The target is a lipoprotein with this sequence: MKRLSLALALLASPALAQDFSAGSTAKPWNLYAEQPAFFEAKVVDLLCELTGDCPADCGAGKRQLGLLRSADNVMVLPLKNGQPVFSGAAADLAPYCGQTVEVDGLLIDDPDLGAKHVYQVQKIRLPGSEWETANRFTKVWEEENPEATGKGPWFRRDPRVLDHIEDRGYLGLGLEVDEAFIKEWF

The starting design is a 64-residue minibinder: KLSKEMKKDLRDMMAAYFVKFGITDEELKKYLTKEIKKKAKKDPKVLQKPEFHIQNALVEYLSQ

This is the structural model for those sequences.
Amino acid sequence: MKRLSLALALLASPALAQDFSAGSTAKPWNLYAEQPAFFEAKVVDLLCELTGDCPADCGAGKRQLGLLRSADNVMVLPLKNGQPVFSGAAADLAPYCGQTVEVDGLLIDDPDLGAKHVYQVQKIRLPGSEWETANRFTKVWEEENPEATGKGPWFRRDPRVLDHIEDRGYLGLGLEVDEAFIKEWF
Amino acid sequence: KLSKEMKKDLRDMMAAYFVKFGITDEELKKYLTKEIKKKAKKDPKVLQKPEFHIQNALVEYLSQ
Repeated sequence: MKRLSLALALLASPALAQDFSAGSTAKPWNLYAEQPAFFEAKVVDLLCELTGDCPADCGAGKRQLGLLRSADNVMVLPLKNGQPVFSGAAADLAPYCGQTVEVDGLLIDDPDLGAKHVYQVQKIRLPGSEWETANRFTKVWEEENPEATGKGPWFRRDPRVLDHIEDRGYLGLGLEVDEAFIKEWF
Repeated sequence: KLSKEMKKDLRDMMAAYFVKFGITDEELKKYLTKEIKKKAKKDPKVLQKPEFHIQNALVEYLSQ
């Protein structure tokens, strides 16, 4: 008879409700359950932190970046409008790879949407430096992909994604295997 | 029940997520795909922001 589960629940709980709103000048979005939040964090490669697979420069734009919050070691997940970070926020965070920064923005925790520690980064700085804007992913993506015109969200127009789907399938397993898998699960 | 458009949106988002963030492990991609479809069938609200649920599933899988 093994009673194992008790200790693990206790370790999860420096989730004292810390209030990061002090010092925040974040502009409200008024779309979801949001809270202004200013805090110190280390810019990290999410896969590096979770797996130990750590390419140089936080993956050089090819990895999802995270903000490891200094106060409680929570991995805060920077997104723009619910999109993956790589387009705009990643471009603004990547220069700070591995460094401790201060960030200001909106913390979103909304269980119905699945938002856990999601953070709309609005600005970023090294401590003691001037603020830089960190919320321009669509503009940066459009500048990098001028031929990707048309309607719809960026990922429906992204040439690298479209080429990958055409050549390898949605999962990249090879067209035949991928098609069979997609047919079964979609 | 998921509409054709919802299924396409989900597939497109999954492909974009894998390609742009460098997720190459085939078993992980299969897991994430199955998990997100399962969640979307149980709760259609998953399709409002599928990227949040993809991200949660990724973190949960890799944190084990």

All structures and effects on binding described here are a prediction model's estimates, presumably sensible but not measured.

## Round 1: Y17N

Y17, in the binder's first helix, rests against the target's P84. Swapping it for asparagine brings a predicted loss. N17 only grazes the target's V85 and F86, which suggests that a short polar side chain cannot replace the ring against this loop.

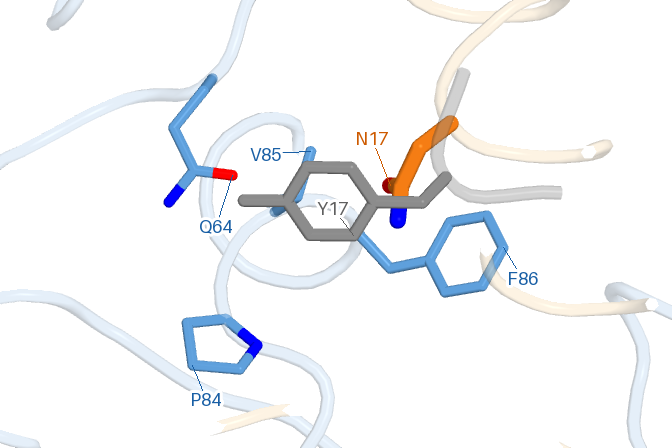
Y17N beside target Q64, P84, V85 and F86, with the old side chain gray, the new one orange and target residues blue. Each close-up shows one of several predicted models, with close polar atoms joined by dashes; the text follows the consensus of the predictions, so the two can differ.

## Round 2: K34M

Methionine replaces K34, which lies along the target's F181 and W185 from helix 2. The variant is inferior by the score. M34 keeps W185 but loses F181, so lysine's long hydrocarbon stem may fit this aromatic pair better.

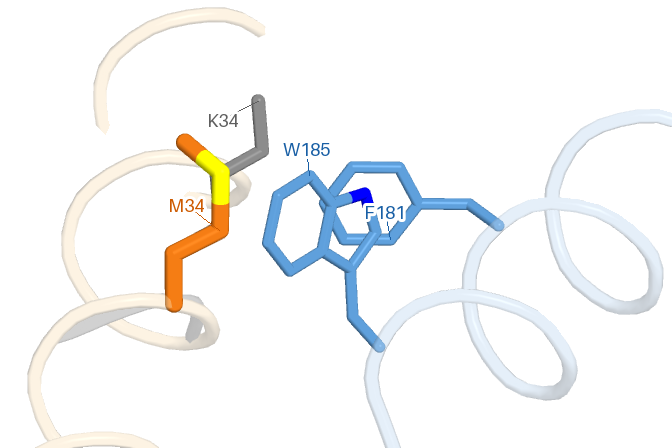
K34M with target F181 and W185.

## Round 3: E51R

This swap reverses the charge of E51, a helix 4 residue touching the target's G82 and P84. The result is a predicted loss. R51 hydrogen-bonds to the backbone of target G82 and meets Q83 and P84, contacts that do not explain the decline.

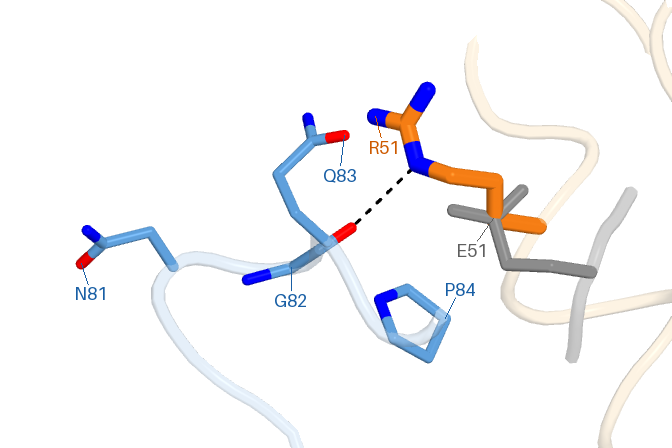
E51R at the target loop from N81 to P84.

## Round 4: F52T and V59F

Both swaps fall in helix 4. F52 nestles among the target's L79, G82, L113, G114, A115 and V118, while V59 scarcely reaches its L46 and L50. Together they give a large predicted loss.

T52 retains only target A115 and V118, whereas F59 meets L46, L50, M75 and L77. The binder's K20 also loses its salt bridge to target D158. Taking the ring out of the hydrophobic site at position 52 is a plausible cause, though neither swap is tested alone.

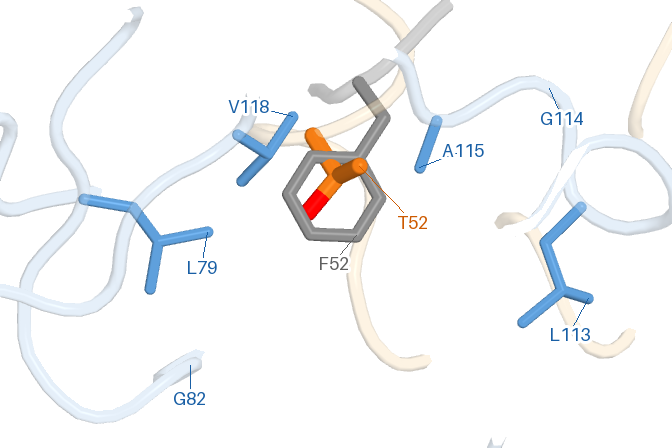
F52T among target L79, L113, A115 and V118.

## Round 5: Y17Q and N56E

Glutamine replaces Y17 at the target's P84, and glutamate replaces N56, which hydrogen-bonds from helix 4 to the backbone of target G114. This pair is far inferior by the score, and the binder cannot be placed reliably. Losing the ring may matter, as may exchanging an amide for a carboxylate that cannot donate a hydrogen bond. The start remains the best design so far.

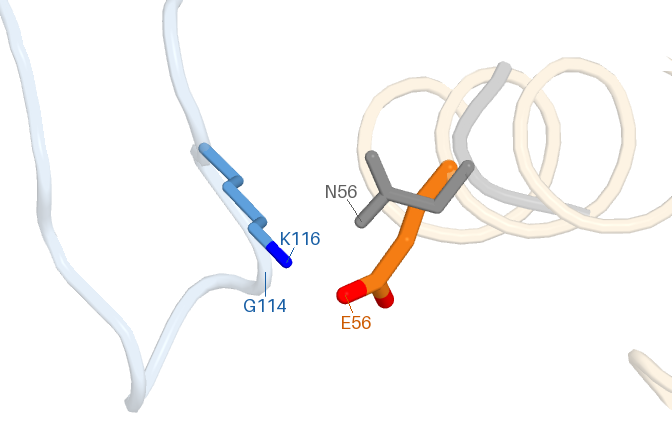
N56E near target G114 and K116.

## Round 6: R11L

R11 in helix 1 lies against the target's Y170, I182 and F186. Leucine here yields a predicted gain and is carried forward.

L11 keeps the same partners, probably suiting their largely nonpolar surface better because it brings no charge. The binder's M13 also gains contact with target P84 and F86, although its K7 and K37 lose hydrogen bonds to the target's backbone.

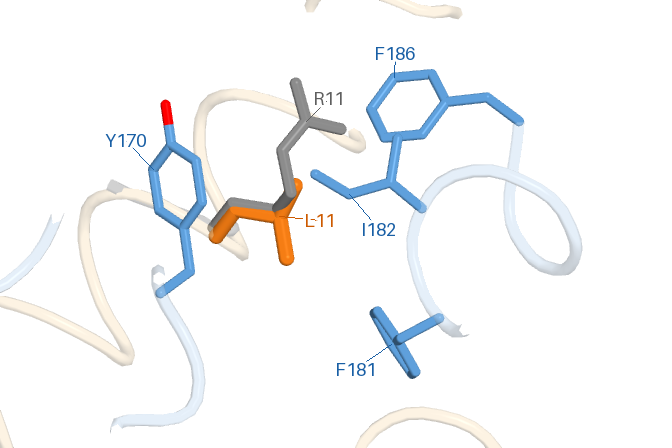
R11L against target Y170, I182 and F186.

## Round 7: A15F

Phenylalanine replaces A15, whose methyl group in helix 1 meets the target's I165 and Y170. A large predicted loss follows. No dependable arrangement of the complex emerges, but a likely reading is that the helix sits too close to the target here to admit a ring.

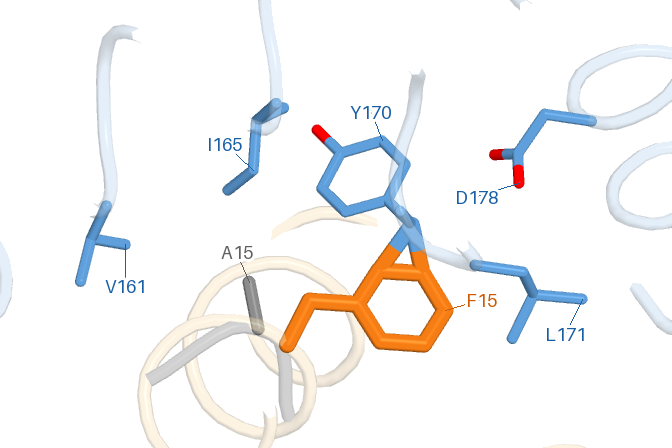
A15F with target V161, I165, Y170 and L171.

## Round 8: K37V

In the best design so far, K37 of helix 2 touches the target's F181 and W185 and forms a salt bridge with its E184. The valine variant is superior by the score, so K37V joins R11L.

V37 trades those contacts for target F186, and the binder's K41 gains a hydrogen bond to the backbone of target W185. A compact nonpolar contact may be worth more here than an ion pair that competes with water.

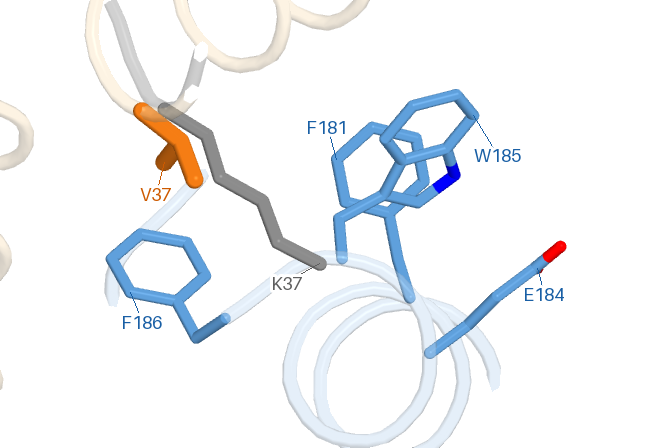
K37V beside target F181, E184, W185 and F186.

## Round 9: L2M and D12F

L2, in the binder's opening loop, just brushes the target's F186, while D12 in helix 1 forms a salt bridge with its R156. Swapping them for methionine and phenylalanine leaves the prediction essentially unchanged, and neither is kept.

M2 remains peripheral. F12 spreads across target F155, R156, V161, L162, I165 and Y170, but the salt bridge disappears, and the binder's M14 and A16 lose contacts. These changes may cancel out.

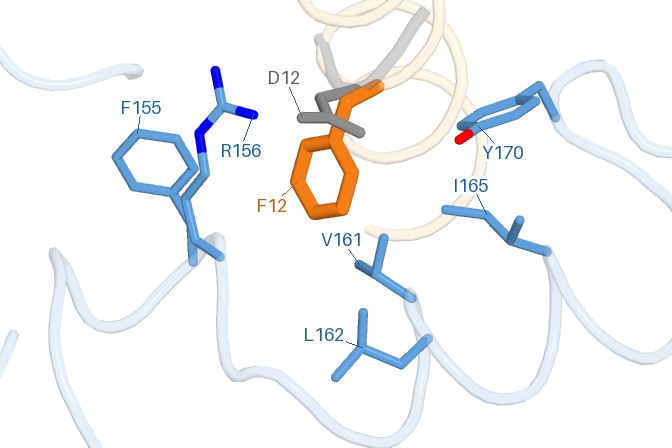
D12F among target F155, R156, V161, L162, I165 and Y170.

## Round 10: V37I

Isoleucine adds a carbon to V37, which sits against the target's F186. The swap produces a predicted loss, so valine stays. I37 reaches target W185 as well as F186, but the binder's M14 parts from target L171. The extra bulk may disturb neighbouring packing.

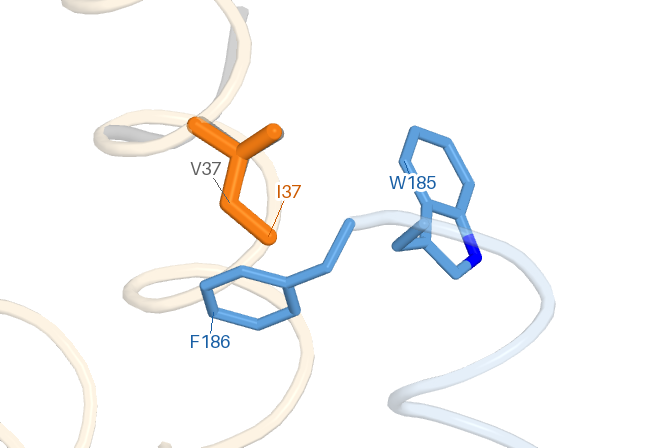
V37I with target W185 and F186.

## Round 11: E26F

E26 in helix 2 pairs with the target's positively charged R168 and touches its L173. With phenylalanine, the design is about level by the score, and E26 is retained. F26 keeps only the L173 contact, where nonpolar packing perhaps offsets the missing salt bridge.

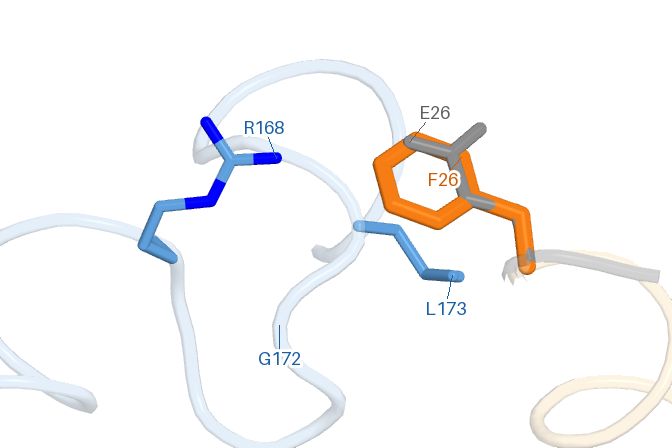
E26F near target R168 and L173.

## Round 12: M14F and F21S

Helix 1 takes two swaps: at M14, which touches the target's L171, and at F21, which lies against its L46, Q64 and F86. The combination is a predicted gain, and both enter the best design so far.

F14 spans target L171 and F186. Backbone-to-backbone hydrogen bonds now link the binder's S21 to target Q64 and its A15 to target Y170. The new ring may fill a hydrophobic gap while serine lets the main chains approach, but their contributions cannot be separated.

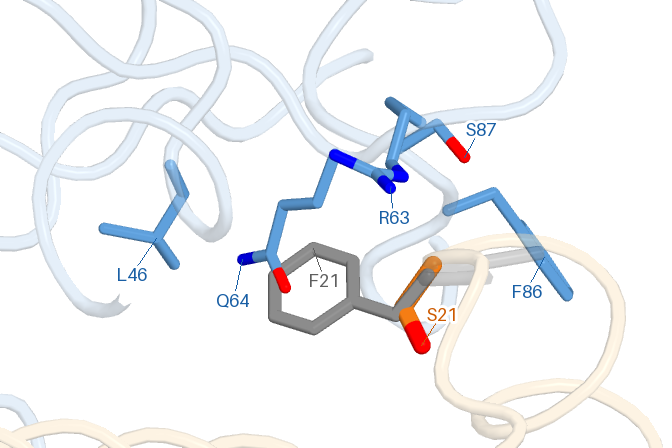
F21S beside target L46, Q64 and F86.

## Round 13: H53S

Serine replaces H53, which hydrogen-bonds from helix 4 to the backbone of target L113. The prediction hardly moves, and histidine stays. S53 only skims target L113 and G114, and the binder's N56 loses its bond to G114. A new salt bridge between binder K45 and target D112 may compensate.

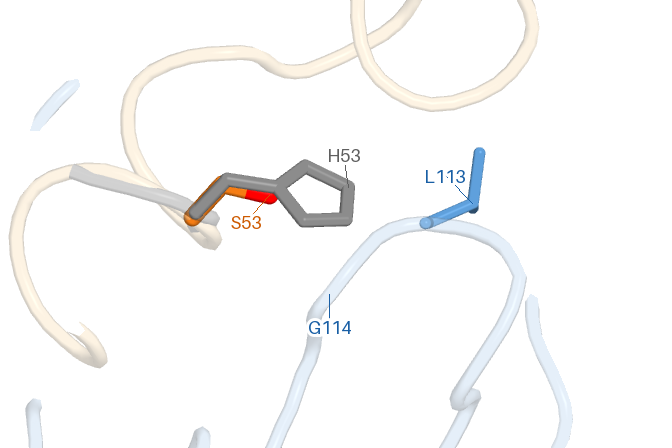
H53S with target L113 and G114.

## Round 14: D12E

This swap lengthens D12, which leans on the target's R156 and pairs with its charge. There is no clear predicted gain or loss, so aspartate remains. E12 preserves the salt bridge, suggesting that the pairing tolerates either length.

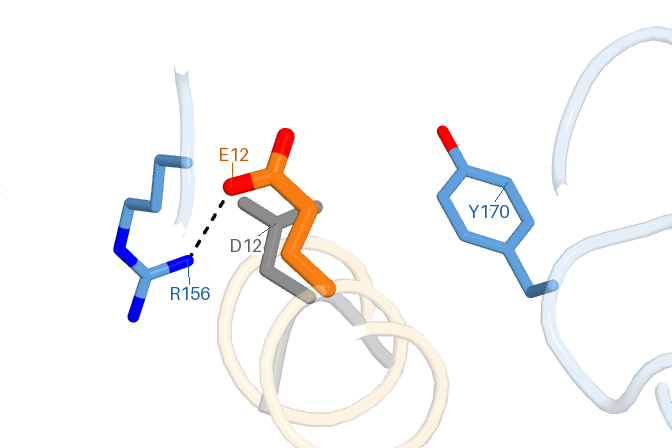
D12E near target R156 and Y170.

## Round 15: L2F

Phenylalanine replaces L2, the loop residue in glancing contact with the target's F186. The variant is comparable by the score and is not adopted. F2 does settle against F186, but the backbone bond between binder A15 and target Y170 is lost, possibly offsetting any benefit.

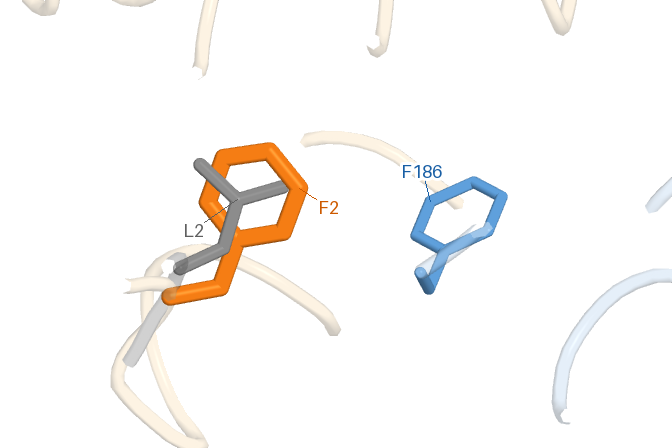
L2F beside target F186.

## Round 16: D12K

Lysine reverses the charge of D12, the salt-bridge partner of the target's R156. By the score, this variant is far inferior to the best design so far.

K12 lies against target I165 and Y170 instead. The binder's Y17 loses a hydrogen bond to target Q64, and its K20 leaves target F86. Since uncharged phenylalanine is tolerated here alongside L2M, placing a positive charge near R156 seems a likelier cause than the missing bridge alone.

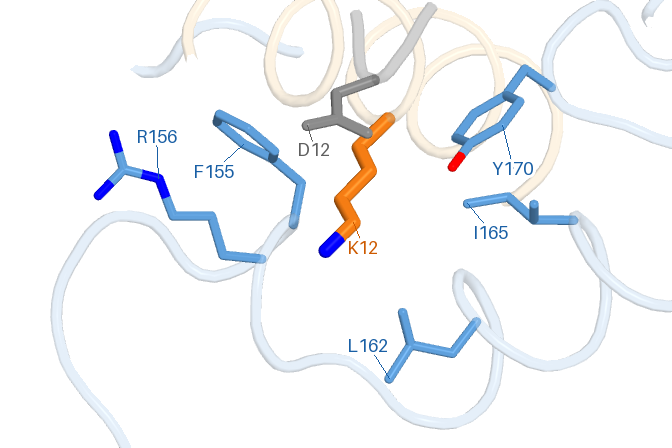
D12K with target R156, I165 and Y170.

## Round 17: E51S

E51, touching the target's P84, becomes serine. The predicted effect is neutral, and glutamate is retained. S51 still meets P84, so a negative charge appears unnecessary here, even though arginine is disfavored.

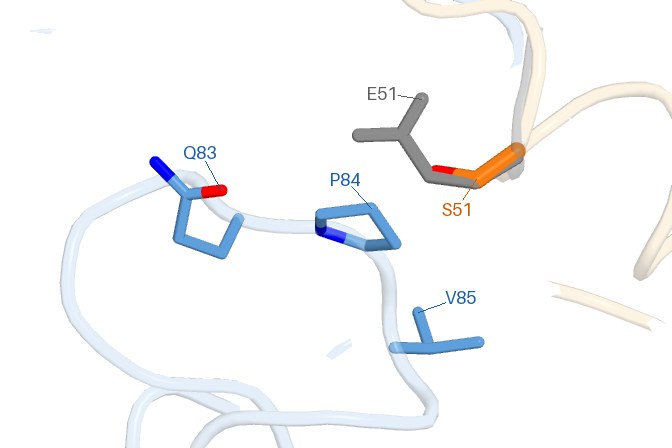
E51S near target Q83, P84 and V85.

## The best design and what the predictions favor

The overall best design comes from round 12 and carries R11L, M14F, F21S and K37V: KLSKEMKKDLLDMFAAYFVKSGITDEELKKYLTKEIVKKAKKDPKVLQKPEFHIQNALVEYLSQ

It is far superior to the start by the score, and its interface is predicted with confidence.

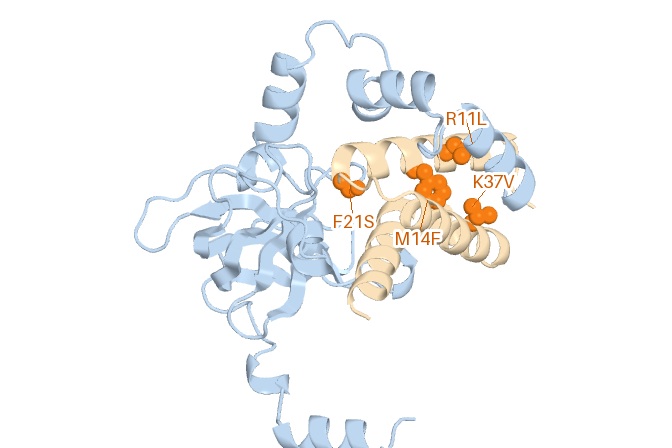
The final complex, with the target pale blue, the binder pale orange and the side chains changed by R11L, M14F, F21S and K37V as orange spheres.

The predictions favor well-fitted nonpolar side chains against the target's Y170, L171, I182 and F186: leucine at binder position 11, valine at 37 and phenylalanine at 14, the last tested only together with a small serine at 21. They also support keeping the binder's small A15 against target I165 and Y170, and its K34 along target F181 and W185. Facing the target's loops, tyrosine is preferred at 17, and F52 probably serves as a hydrophobic anchor, though that evidence comes from a double swap. At position 12, either acidic residue suits target R156.

The changes to avoid, by these predictions, are positive charge at binder positions 12 and 51, added bulk at 15 and 37, methionine at 34, and smaller polar replacements for the rings at 17 and probably 52. Positions 2, 26 and 53 tolerate the swaps tried. Extra contact alone does not ensure a predicted gain, since a larger side chain often comes with lost contacts elsewhere.